# Reading a Mixed Greasy and Charged Surface: Nanobody Variants Against Dehydrogenase/Reductase 4

The site on dehydrogenase/reductase 4 poses a mixed chemical problem. Oily side chains lie beside acids, bases and exposed backbone, so a binder has to bury grease without stranding charge, and satisfy polar groups without giving up packing. The binder here is a nanobody, a single antibody domain that reaches its target mainly through three loops, CDR1, CDR2 and CDR3.

No assay stands behind these pages: the structures and the effects on binding alike are a model's predictions.

Target sequence: MWGKLRKLHGGIDILVSNAAVNPFFGNLMDVTEEVWDKILDINVKATALMTKAVVPEMEKRGGGSVVIVASIAAYTPFPGLGPYNVSKTALLGLGKNLAIELAHSNIRVNCLAPGIIKTNFSQVLWMDKAREETLKEAMRIRRLGTPEDCAGIVSFLCSEDASYITGETVTVAGGAPSRL

Starting nanobody: EVQLVESGGGLVEAGGSLRLSCVASGLTANILGMAWFRQVPGQEREFVSHILWRSGKTYYADSVKGRFTISRDNAKNAMYLQMNELKPDDTAVYYCAAFAITVDSDGHLVLSDFWGQGTQVTVSS

The predicted pose of the binder on its target:
């Protein structure tokens, strides 16, 4: 699964990595080696390799910004999603390590931890209401998030206004539980 | 996978009572809430009742409030609907639904719903 690339000034200045899969829903002790391999390859290793691929061009341009899309699952693991939860936690560590090692190249690396995203629509209005009330109470949020809720913080983290921010994780979760 | 099996439906005369059960199996640890919906053929599914799994807080459609009571047994992963003072208008297929956190095709955490196959309730006049 792929990250998004953005070109500025004739080169690659921005990488947004949001590739993720979850081929398993079940108890962690039932996870097969094959499922582990797939999740870690796509969710973690692919992010590292994509960053590696863009670093030379960012260095030629005098720097860049990398945003790694993790999840609140990195802080508050959800039952049934064990390998996914672990992979999103690993991305926080990857982000911190890349930030340290790439600082000399003027490349900033930060993580985004989105909360629950409203992407499933029911054909029945009352089902959507029941889902929303369930989620609002369980997650202690006023509303479900949308993909657009993350756009502003990604733009900020990639801008000069965030020039002193690297190795950090920003939660965009409407107040859903996190490590704060 | 979460699997839901309804039971307890049947034929009852108006004014009678039925108790529906829904037993969840499989990967139940992530269930955050469960609900009853009903459907008359050719019409949209109608919300009946909803229970939040952790707190036990309940919600009812106006049409059943005071007559139906939803409850749950967390140890058995079961939800119940006690239906009293049944009316012919309550005739429908009753569906159990469960809500759990999953991951969508874009890798985002989402609330998803799982459905049973339904149980018929018929209220004769």
């Amino acid at each position: 699964m792929w990250g998004k690339l953005r070109k500025l000034h004739g080169g690659i200045d921005i990488l947004v990595s949001n590739a993720a899969v979850n081929p398993f829903f079940g108890n962690l002790m039932d996870v097969t080696e094959e499922v582990w391999d797939k999740i870690l390859d796509i969710n973690v290793k692919a992010t590292a390799l994509m960053t590696k691929a863009v670093v030379p061009e960012m260095e030629k341009r005098g720097g860049g910004s990398v945003v790694i899309v993790a999840s609140i699952a990195a802080y508050t693991p959800f039952p049934g999603l064990g390998p996914y939860n672990v992979s999103k936690t690993a991305l926080l560590g990857l982000g911190k390590n890349l930030a340290i090692e790439l600082a000399h190249s003027n490349i900033r690396v930060n993580c985004l931890a989105p909360g629950i995203i409203k992407t499933n629509f029911s054909q029945v209005l009352w089902m959507d209401k029941a889902r929303e009330e369930t989620l609002k109470e369980a997650m202690r949020i006023r509303r479900l998030g949308t993909p657009e809720d993350c756009a502003g913080i990604v733009s900020f983290l990639c801008s000069e206004d965030a020039s002193y921010i690297t190795g950090e994780t920003v939660t965009v979760a409407g107040g859903a539980p996190s490590r704060l | 996978e979460v699997q839901l099996v309804e039971s307890g439906g049947g034929l009852v005369e108006a004014g009678g009572s039925l108790r529906l059960s829904c037993v969840a199996s499989g990967l139940t640890a992530n269930i955050l809430g469960m609900a009853w919906f009903r459907q008359v053929p050719g019409q949209e599914r109608e919300f009946v009742s909803h229970i939040l799994w952790r707190s036990g807080k309940t919600y009812y459609a106006d049409s059943v409030k005071g007559r139906f009571t939803i409850s749950r047994d967390n140890a058995k992963n079961a939800m119940y609907l006690q239906m009293n003072e049944l009316k012919p208008d309550d005739t429908a297929v009753y569906y159990c639904a469960a809500f759990a956190i999953t991951v969508d095709s874009d890798g985002h955490l989402v609330l998803s719903d799982f459905w049973g196959q339904g149980t018929q309730v018929t209220v004769s006049s």

Numbering simply counts along each chain, not by an antibody scheme. On the target, Phe78, Ile116, Met127 and Leu135 supply much of the grease, while Arg131, Glu133 and Glu137 bring charge. In the starting model, the binder's CDR3 lies across Ile116, Ile117 and Arg131, its CDR2 faces Glu137, and its CDR1 reaches Phe25 and Pro79. Each variant below is compared with the best design so far, which at first is the starting nanobody.

## Asp106Ile

Q: Binder residue 106 sits in CDR3, at the edge of the interface. What happens when its acid becomes a greasy side chain?

A: The predicted effect is roughly neutral, so Asp106 stays for now. The aspartate only grazes target Asn18, and the isoleucine makes similarly light contact with Asn18, Ala19 and Ala20. Such slight contact before and after probably explains why the swap matters so little.

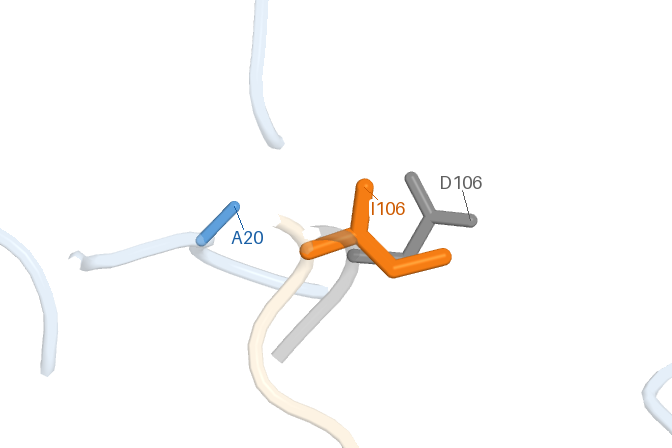
Asp106Ile beside target Ala20, with the old side chain in gray, the new one in orange and the target's residue in blue. Each close-up shows one of several predicted models, with close polar atoms joined by dashes; the discussion ignores those that don't recur across predictions.

## Asn30Gly + Asp106Ile + Val110Thr + Asp113Asn

Q: One substitution falls in CDR1 and three in CDR3. How does the combination compare?

A: This variant is expected to be a stronger binder, and all four substitutions are carried forward. At 30, side-chain packing on target Phe25 and Pro79 is largely lost, along with a hydrogen bond to Pro79's backbone. At 110, valine's packing on Thr119 gives way to light contact with Ile116, Ile117 and Thr119. At 113, a salt bridge with Arg131 becomes a hydrogen bond to the same residue. Ile106 now packs on Met1. The contacts do not show which change brings the gain, though Asp106Ile alone had made no clear difference.

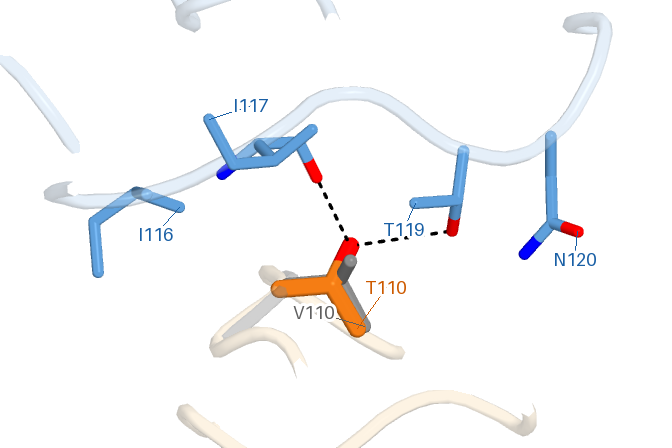
Val110Thr near target Ile116, Ile117, Thr119 and Asn120.

## Tyr59Asn + Phe99Leu + Thr102Val + Asp104Glu

Q: Residue 59 lies in CDR2 and the other three in CDR3. Can these side chains be exchanged together?

A: This variant underperforms in silico by a wide margin, and none of its substitutions is kept. Beforehand, Tyr59 hydrogen-bonds to target Glu133, Phe99 packs on Ala130, Arg131 and Thr134, Thr102 touches Phe25, and Asp104 touches Thr119. The model finds no reliable placement for the altered binder, so the new contacts cannot be read, nor can the loss be assigned to one position.

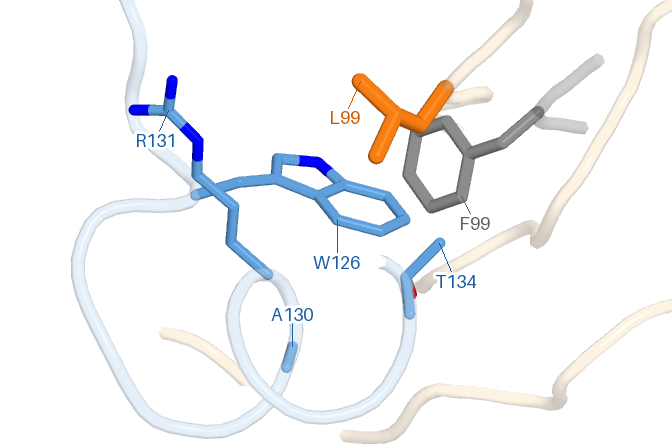
Phe99Leu near target Trp126, Ala130, Arg131 and Thr134.

## Leu32Tyr + Leu111Pro

Q: CDR1 exchanges a leucine for an aromatic residue with a hydroxyl, while CDR3 exchanges one for a rigid proline. What follows?

A: A much stronger binder is expected, and both substitutions join the best design so far. Leu32 had packed on target Thr134 and Ala138; Tyr32 packs on Thr134 and Leu135 and hydrogen-bonds to the backbone of Arg131. Leu111 had packed on Arg131 and Leu135; Pro111 reaches Ile116, Arg131 and Leu144, and its backbone hydrogen-bonds to Asn120. Both sites plausibly gain from joining packing to a polar contact, but the pair does not reveal each one's share.

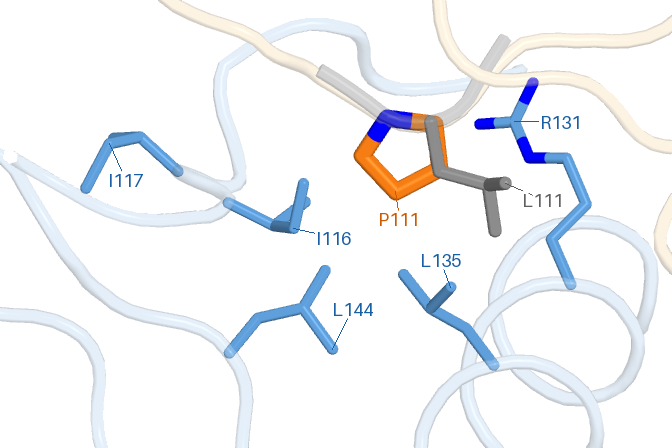
Leu111Pro near target Ile116, Ile117, Arg131, Leu135 and Leu144.

## Leu27Val + Ala29Tyr + Phe99Thr + Thr110Ser

Q: Two CDR1 side chains and two in CDR3 change in size or polarity. Does the interface accommodate them?

A: The predicted effect is negative, and the best design so far stands. Val27 keeps target Phe25 and Gly26 but loses Gly80. Tyr29 still packs on Pro79 and adds a hydrogen bond to Asn27. Thr99 gives up Met127 and Ala130, keeping Arg131 and Thr134 and adding Leu135. Ser110 holds its hydrogen bond to the backbone of Ile117 but not the one to Thr119. Lost greasy surface at 99 may contribute, although four simultaneous changes leave the cause open.

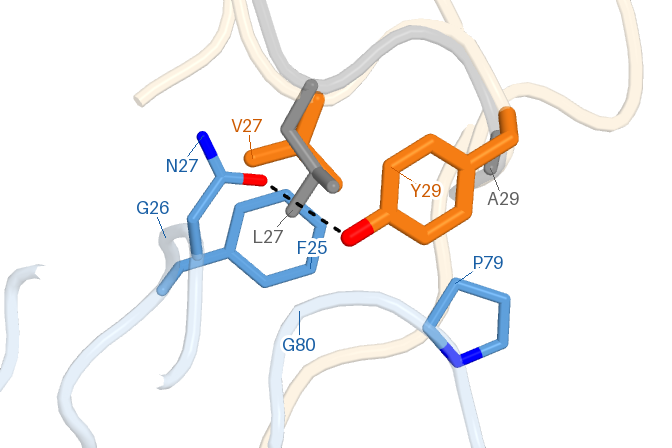
Leu27Val and Ala29Tyr near target Phe25, Gly26, Asn27, Pro79 and Gly80.

## Ile106Asn + Ser112Arg

Q: Both positions are in CDR3. One becomes polar and the other gains a positive charge. What is the result?

A: This variant is expected to be a much weaker binder, so Ile106 and Ser112 remain. Residue 106 makes only light contact with the target either way. Ser112, by contrast, loses its hydrogen bond to target Asn120, and Arg112 ends up lightly touching Arg131. Two positive charges near each other are a plausible liability, but the pair was not separated.

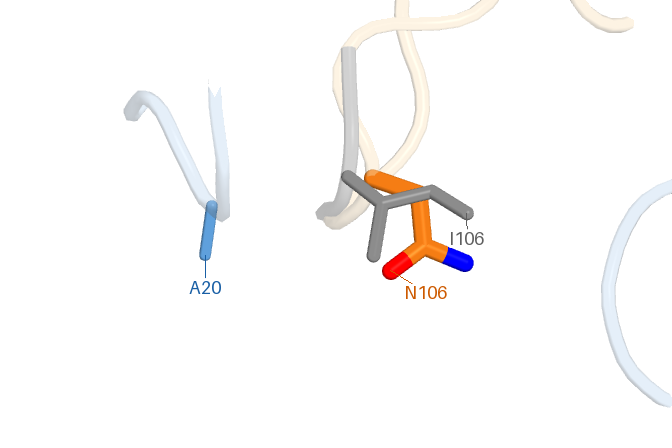
Ile106Asn beside target Ala20.

## Arg54Asp + Asn113Tyr

Q: In CDR2 a base becomes an acid; in CDR3 a small amide becomes a large aromatic. How does the design respond?

A: It underperforms in silico, and neither substitution is retained. Arg54 packs on target Glu137, and its backbone hydrogen-bonds there, despite the like charge of nearby Arg140; Asp54 has no steady contact. Asn113 packs on Met127 and Arg131 and hydrogen-bonds to Arg131, whereas Tyr113 only grazes Ala130 and Arg131. An acid at 54 probably sits poorly near Glu137, but the loss at 113 could matter as much.

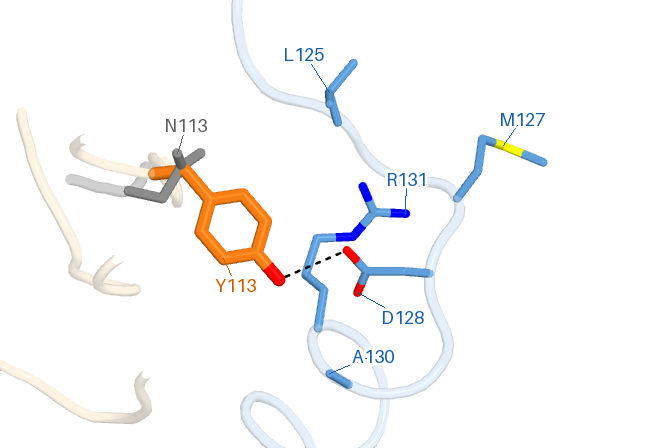
Asn113Tyr near target Leu125, Met127, Asp128, Ala130 and Arg131.

## Phe99His

Q: Phe99 lies in CDR3 against a largely greasy patch. Can a smaller, more polar ring replace it?

A: The predicted effect is strongly negative, and here it belongs to a single substitution. Phe99 packs on target Met127, Ala130, Arg131 and Thr134; His99 keeps only Arg131. Binder His50 gains packing and a hydrogen bond at Thr134, yet the prediction still falls. Histidine's greater polarity likely suits this patch less well than phenylalanine's greasy ring. Phe99 stays.

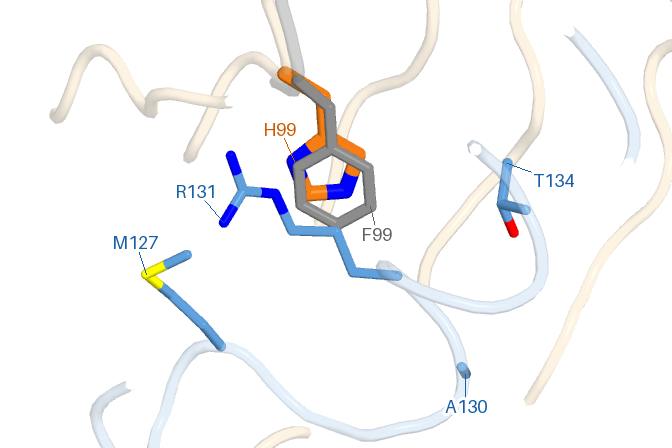
Phe99His near target Met127, Ala130, Arg131 and Thr134.

## Leu27Gly + Leu52Lys + Phe99Tyr + Pro111Ala

Q: All three loops change, and CDR2 gains a positive charge facing target Glu137. Does that charge pay off?

A: Not in this company: the variant is expected to be a much weaker binder and is set aside. Lys52 does form a salt bridge with Glu137. Elsewhere, Gly27 barely reaches Phe25, and Tyr99 retains Met127 and Arg131 but not Ala130 or Thr134. Ala111 makes backbone hydrogen bonds to Ile117, Thr119 and Arg131, while the packing on Ile116 and Leu144 disappears. Reduced greasy contact is a reasonable suspect, with no single culprit identified.

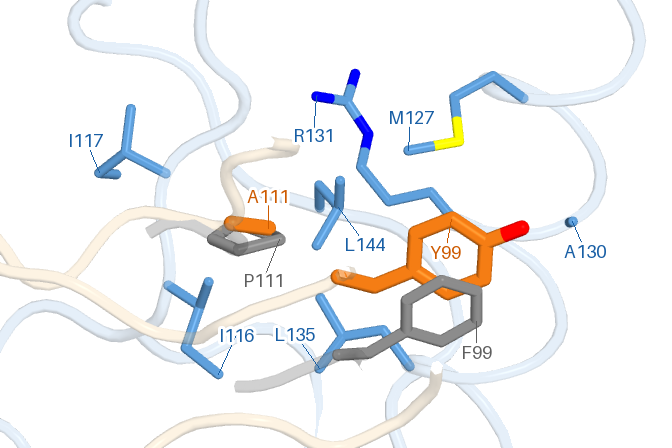
Pro111Ala and Phe99Tyr near target Ile116, Ile117, Met127, Ala130, Arg131, Leu135 and Leu144.

## Pro111Phe

Q: Pro111 sits in CDR3 near both grease and a polar backbone. Would a larger greasy side chain serve there?

A: In silico this substitution underperforms badly, and proline is kept. Phe111 packs on target Arg131, Thr134 and Leu135, but contact with Ile116 and Leu144 is lost, as is the backbone hydrogen bond to Asn120. Binder Tyr32 also shifts, leaving Thr134 and Leu135 for Ala138 and Met139. The ring's bulk probably prevents it from sitting where proline did.

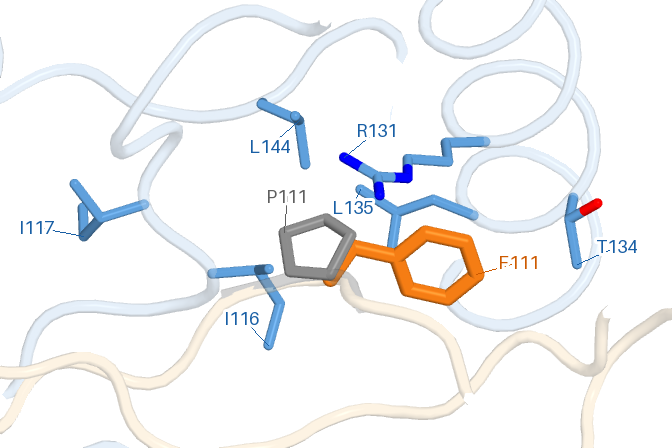
Pro111Phe near target Ile116, Ile117, Arg131, Thr134, Leu135 and Leu144.

## Ile51Val + Leu52Gly + Ser55Lys + Pro111Gly

Q: Three CDR2 positions and one in CDR3 change, two of them to glycine. What remains of the contacts?

A: Very little remains at these positions, and a much weaker binder is predicted. Leu52 had packed on target Glu133, Thr134 and Glu137; Gly52 has no steady contact. Ser55 had hydrogen-bonded to Glu137 through side chain and backbone, and Lys55 does neither, despite its opposite charge. Gly111 merely brushes Leu125. Glycine's missing side chain fits the lost packing, but the shares are unknown. The best design so far is unchanged.

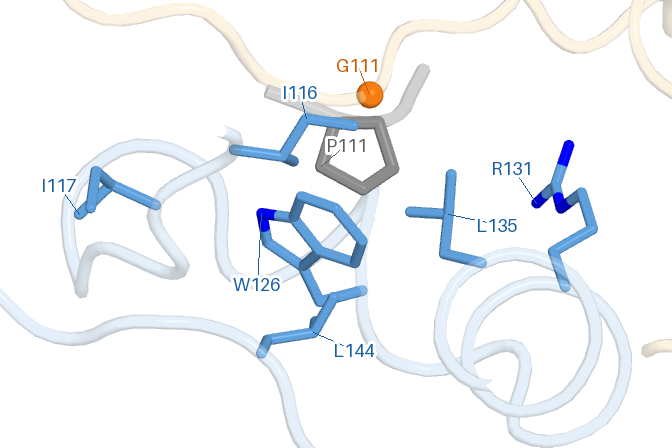
Pro111Gly near target Ile116, Ile117, Trp126, Arg131, Leu135 and Leu144.

## Leu109Ile

Q: Residue 109 is a buried CDR3 side chain. Does moving a branch, with no change in overall size, matter?

A: This variant outperforms in silico, and Ile109 becomes part of the best design so far. It keeps packing on target Phe78 and Tyr84 and the backbone-to-backbone hydrogen bond with Ile117, but no longer packs on Ile72 or Ile116. Tyr32 now reaches Ala138 and Met139, and His50 hydrogen-bonds to Thr134. The direct contacts shrink, so they do not explain the gain; a better fit of the branched side chain is only a possibility.

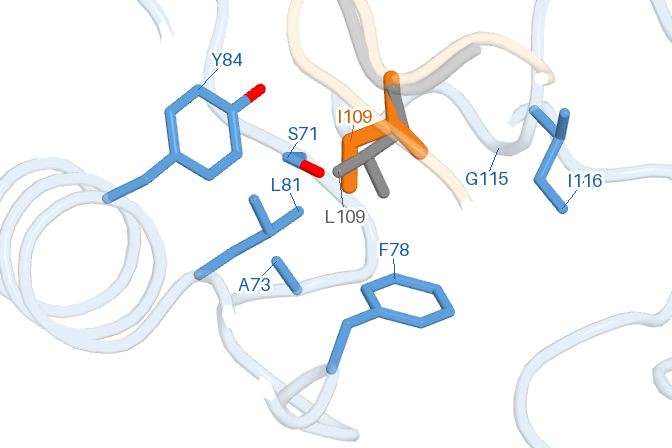
Leu109Ile near target Ser71, Ala73, Phe78, Leu81, Tyr84, Gly115 and Ile116.

## Leu52Ile + Ala100Pro + Asn113Ser + Phe114Asn

Q: One CDR2 and three CDR3 positions change. Is the interface tolerant of this set?

A: The predicted effect is strongly negative, and all four are dropped. Ile52 keeps target Glu137 and exchanges Glu133 for Thr134. Pro100 makes only light contact, as alanine did. Ser113 still packs on Met127 but loses the hydrogen bond to Arg131, and Asn114 loses Phe114's packing on Phe25. Replacing an aromatic with a polar side chain at 114 may hurt, but the set cannot prove it.

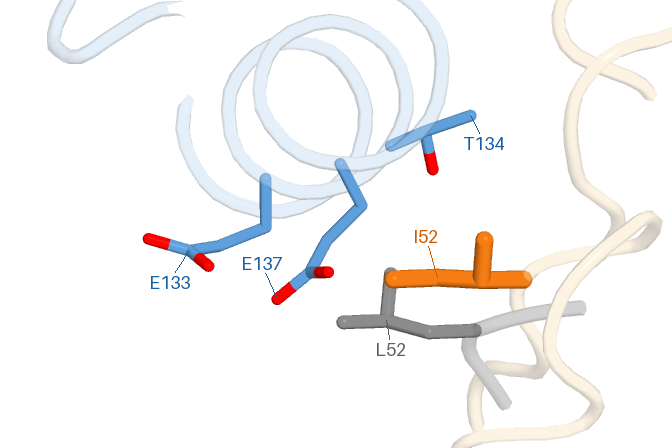
Leu52Ile near target Glu133, Thr134 and Glu137.

## Asn113Met

Q: In CDR3, Asn113 both packs and hydrogen-bonds. What if it is replaced by a longer, greasy side chain?

A: A much weaker binder is expected, so asparagine stays. Met113 packs on target Met127 and Arg131, but the hydrogen bond to Arg131 is gone. With only this position changed, the result suggests that added grease does not repay the lost polar contact.

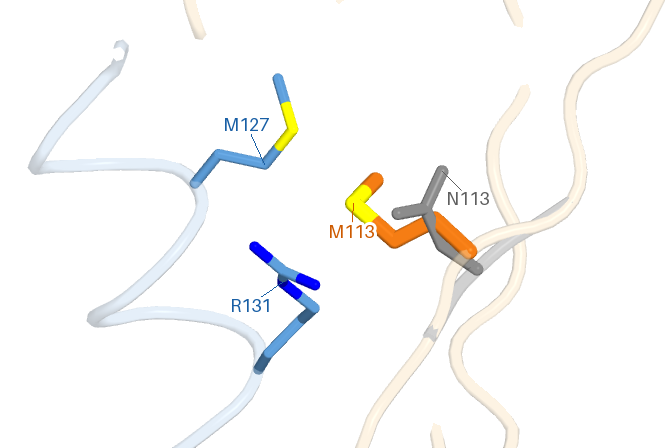
Asn113Met near target Met127 and Arg131.

## Tyr32Gly + Tyr59Trp

Q: CDR1 loses a side chain entirely, while CDR2 gains a larger aromatic. Can one offset the other?

A: The prediction says no: this variant underperforms by a wide margin. Tyr32 had packed on target Leu135, Ala138 and Met139, and Gly32 has no steady contact. Trp59 gains packing on Ala130 and Thr134, where Tyr59 had only grazed Glu133. The whole binder also shifts, with framework Phe47 leaving Trp126. Losing the aromatic at 32 plausibly contributes. Both tyrosines are retained.

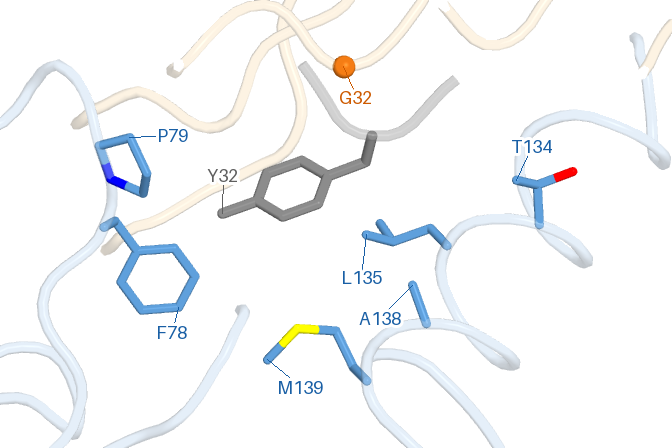
Tyr32Gly near target Phe78, Pro79, Thr134, Leu135, Ala138 and Met139.

## Tyr32Thr + Pro111Asn

Q: Both the CDR1 tyrosine and the CDR3 proline become smaller or more polar. What does the model make of that?

A: It expects a much weaker binder, and neither substitution is adopted. Thr32 packs on target Thr134 and Ala138, giving up Leu135 and Met139. Asn111 hydrogen-bonds to the backbone of Arg131 but loses packing on Ile116 and Leu144 and the backbone bond to Asn120. A new polar contact apparently does not make up for the lost greasy ones, though the two sites are not separated.

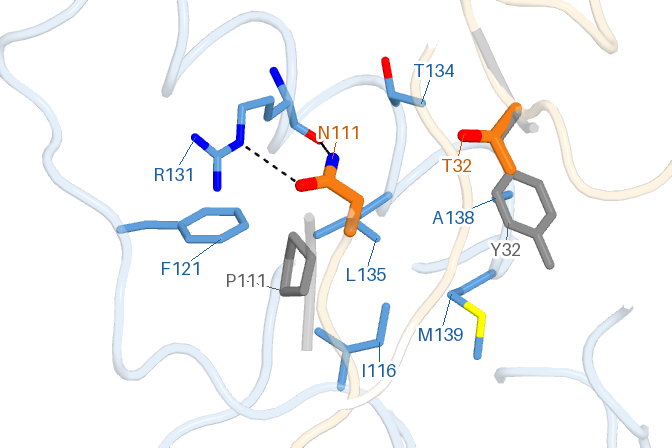
Pro111Asn and Tyr32Thr near target Ile116, Phe121, Arg131, Thr134, Leu135, Ala138 and Met139.

## Ile106Phe + Pro111Leu

Q: Two CDR3 positions take other greasy side chains, with leucine returning at 111. Is grease alone enough?

A: Apparently not: the predicted effect is strongly negative, and Ile106 and Pro111 stay. Phe106 has no steady target contact. Leu111 packs on target Arg131, Thr134 and Leu135 but misses Ile116 and Leu144, and the backbone hydrogen bond to Asn120 is lost. Proline's compact shape may suit this spot better, although residue 106 changed too.

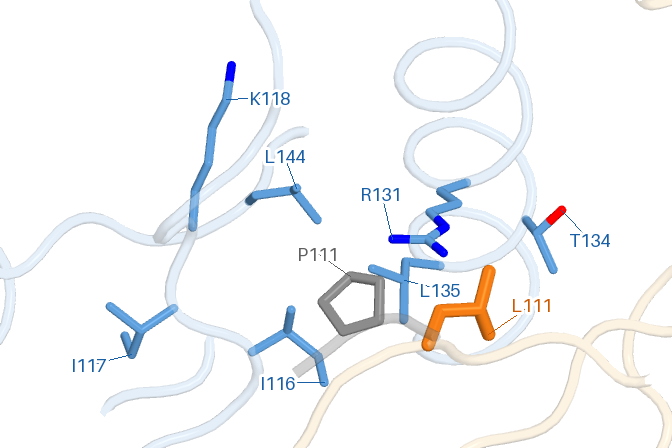
Pro111Leu near target Ile116, Ile117, Lys118, Arg131, Thr134, Leu135 and Leu144.

## Tyr32Gly + Gly33Ile + Ile109Phe + Pro111Val

Q: Two neighbors in CDR1 and two CDR3 positions change size. Does the binder keep its place?

A: The model cannot place it reliably, and the variant is expected to bind far more weakly. The best design so far has Tyr32 on target Leu135, Ala138 and Met139, Ile109 on Phe78 and Tyr84, and Pro111 on Ile116, Arg131, Leu135 and Leu144. Without a dependable model, no new contacts can be described and no single substitution can be blamed.

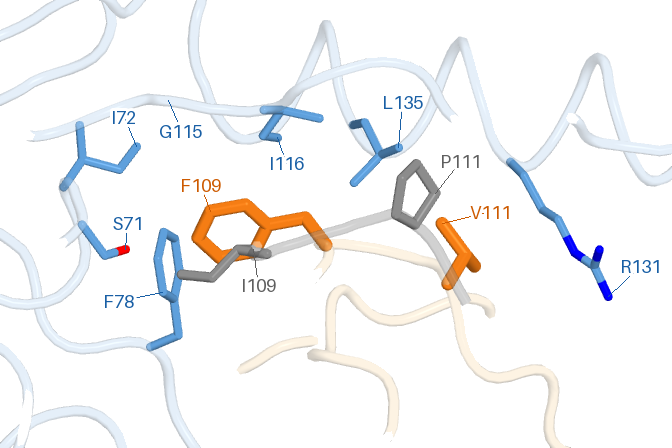
Ile109Phe and Pro111Val near target Ser71, Ile72, Phe78, Gly115, Ile116, Arg131 and Leu135.

## The overall best design

The best design overall is the one reached with Leu109Ile. Relative to the start it carries Asn30Gly, Leu32Tyr, Asp106Ile, Leu109Ile, Val110Thr, Leu111Pro and Asp113Asn, and it is predicted to be a much stronger binder than the starting nanobody.

Final nanobody: EVQLVESGGGLVEAGGSLRLSCVASGLTAGIYGMAWFRQVPGQEREFVSHILWRSGKTYYADSVKGRFTISRDNAKNAMYLQMNELKPDDTAVYYCAAFAITVDSIGHITPSNFWGQGTQVTVSS

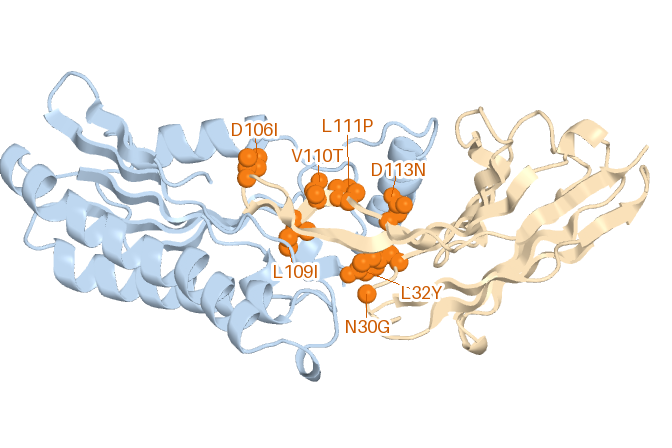
The whole final complex, with the target in pale blue, the binder in pale orange and the side chains that differ from the start as orange spheres.

## What this target wants from a binder

The predictions favor a CDR3 that combines compact grease with well-placed polar contacts. The clearest lessons come from single substitutions. At 99, keep phenylalanine against target Met127, Ala130, Arg131 and Thr134; histidine alone is costly, and leucine, threonine and tyrosine appear only in losing combinations. At 113, favor asparagine, which packs on Met127 and hydrogen-bonds to Arg131; methionine alone is costly. At 109, isoleucine is preferred to leucine beside Phe78 and Tyr84, for reasons the contacts leave unclear.

At 111, favor proline near Ile116, Arg131, Leu135 and Leu144. Phenylalanine alone does badly there, and every other replacement tried sits in a losing combination. At 32, tyrosine looks well suited to Leu135, Ala138 and Met139, but it arrived together with Pro111, and its replacements were never tested alone. Thr110, which hydrogen-bonds to the backbone of Ile117, Thr119 and Asn120 in the final model, is likewise promising rather than proven.

In CDR2, Leu52, Arg54 and Ser55 gather around Glu137. Keeping them is prudent, though their individual worth is untested. Position 106 appears more forgiving, since exchanging aspartate for isoleucine there changed little.

What to avoid, on these predictions, is trading the aromatic at 99 for a more polar ring, forcing bulk into 111, or giving up the polar contact at 113 for extra grease. Adding a positive charge near Arg131 or an acid near Glu137 also looks risky, though each was seen only in combination.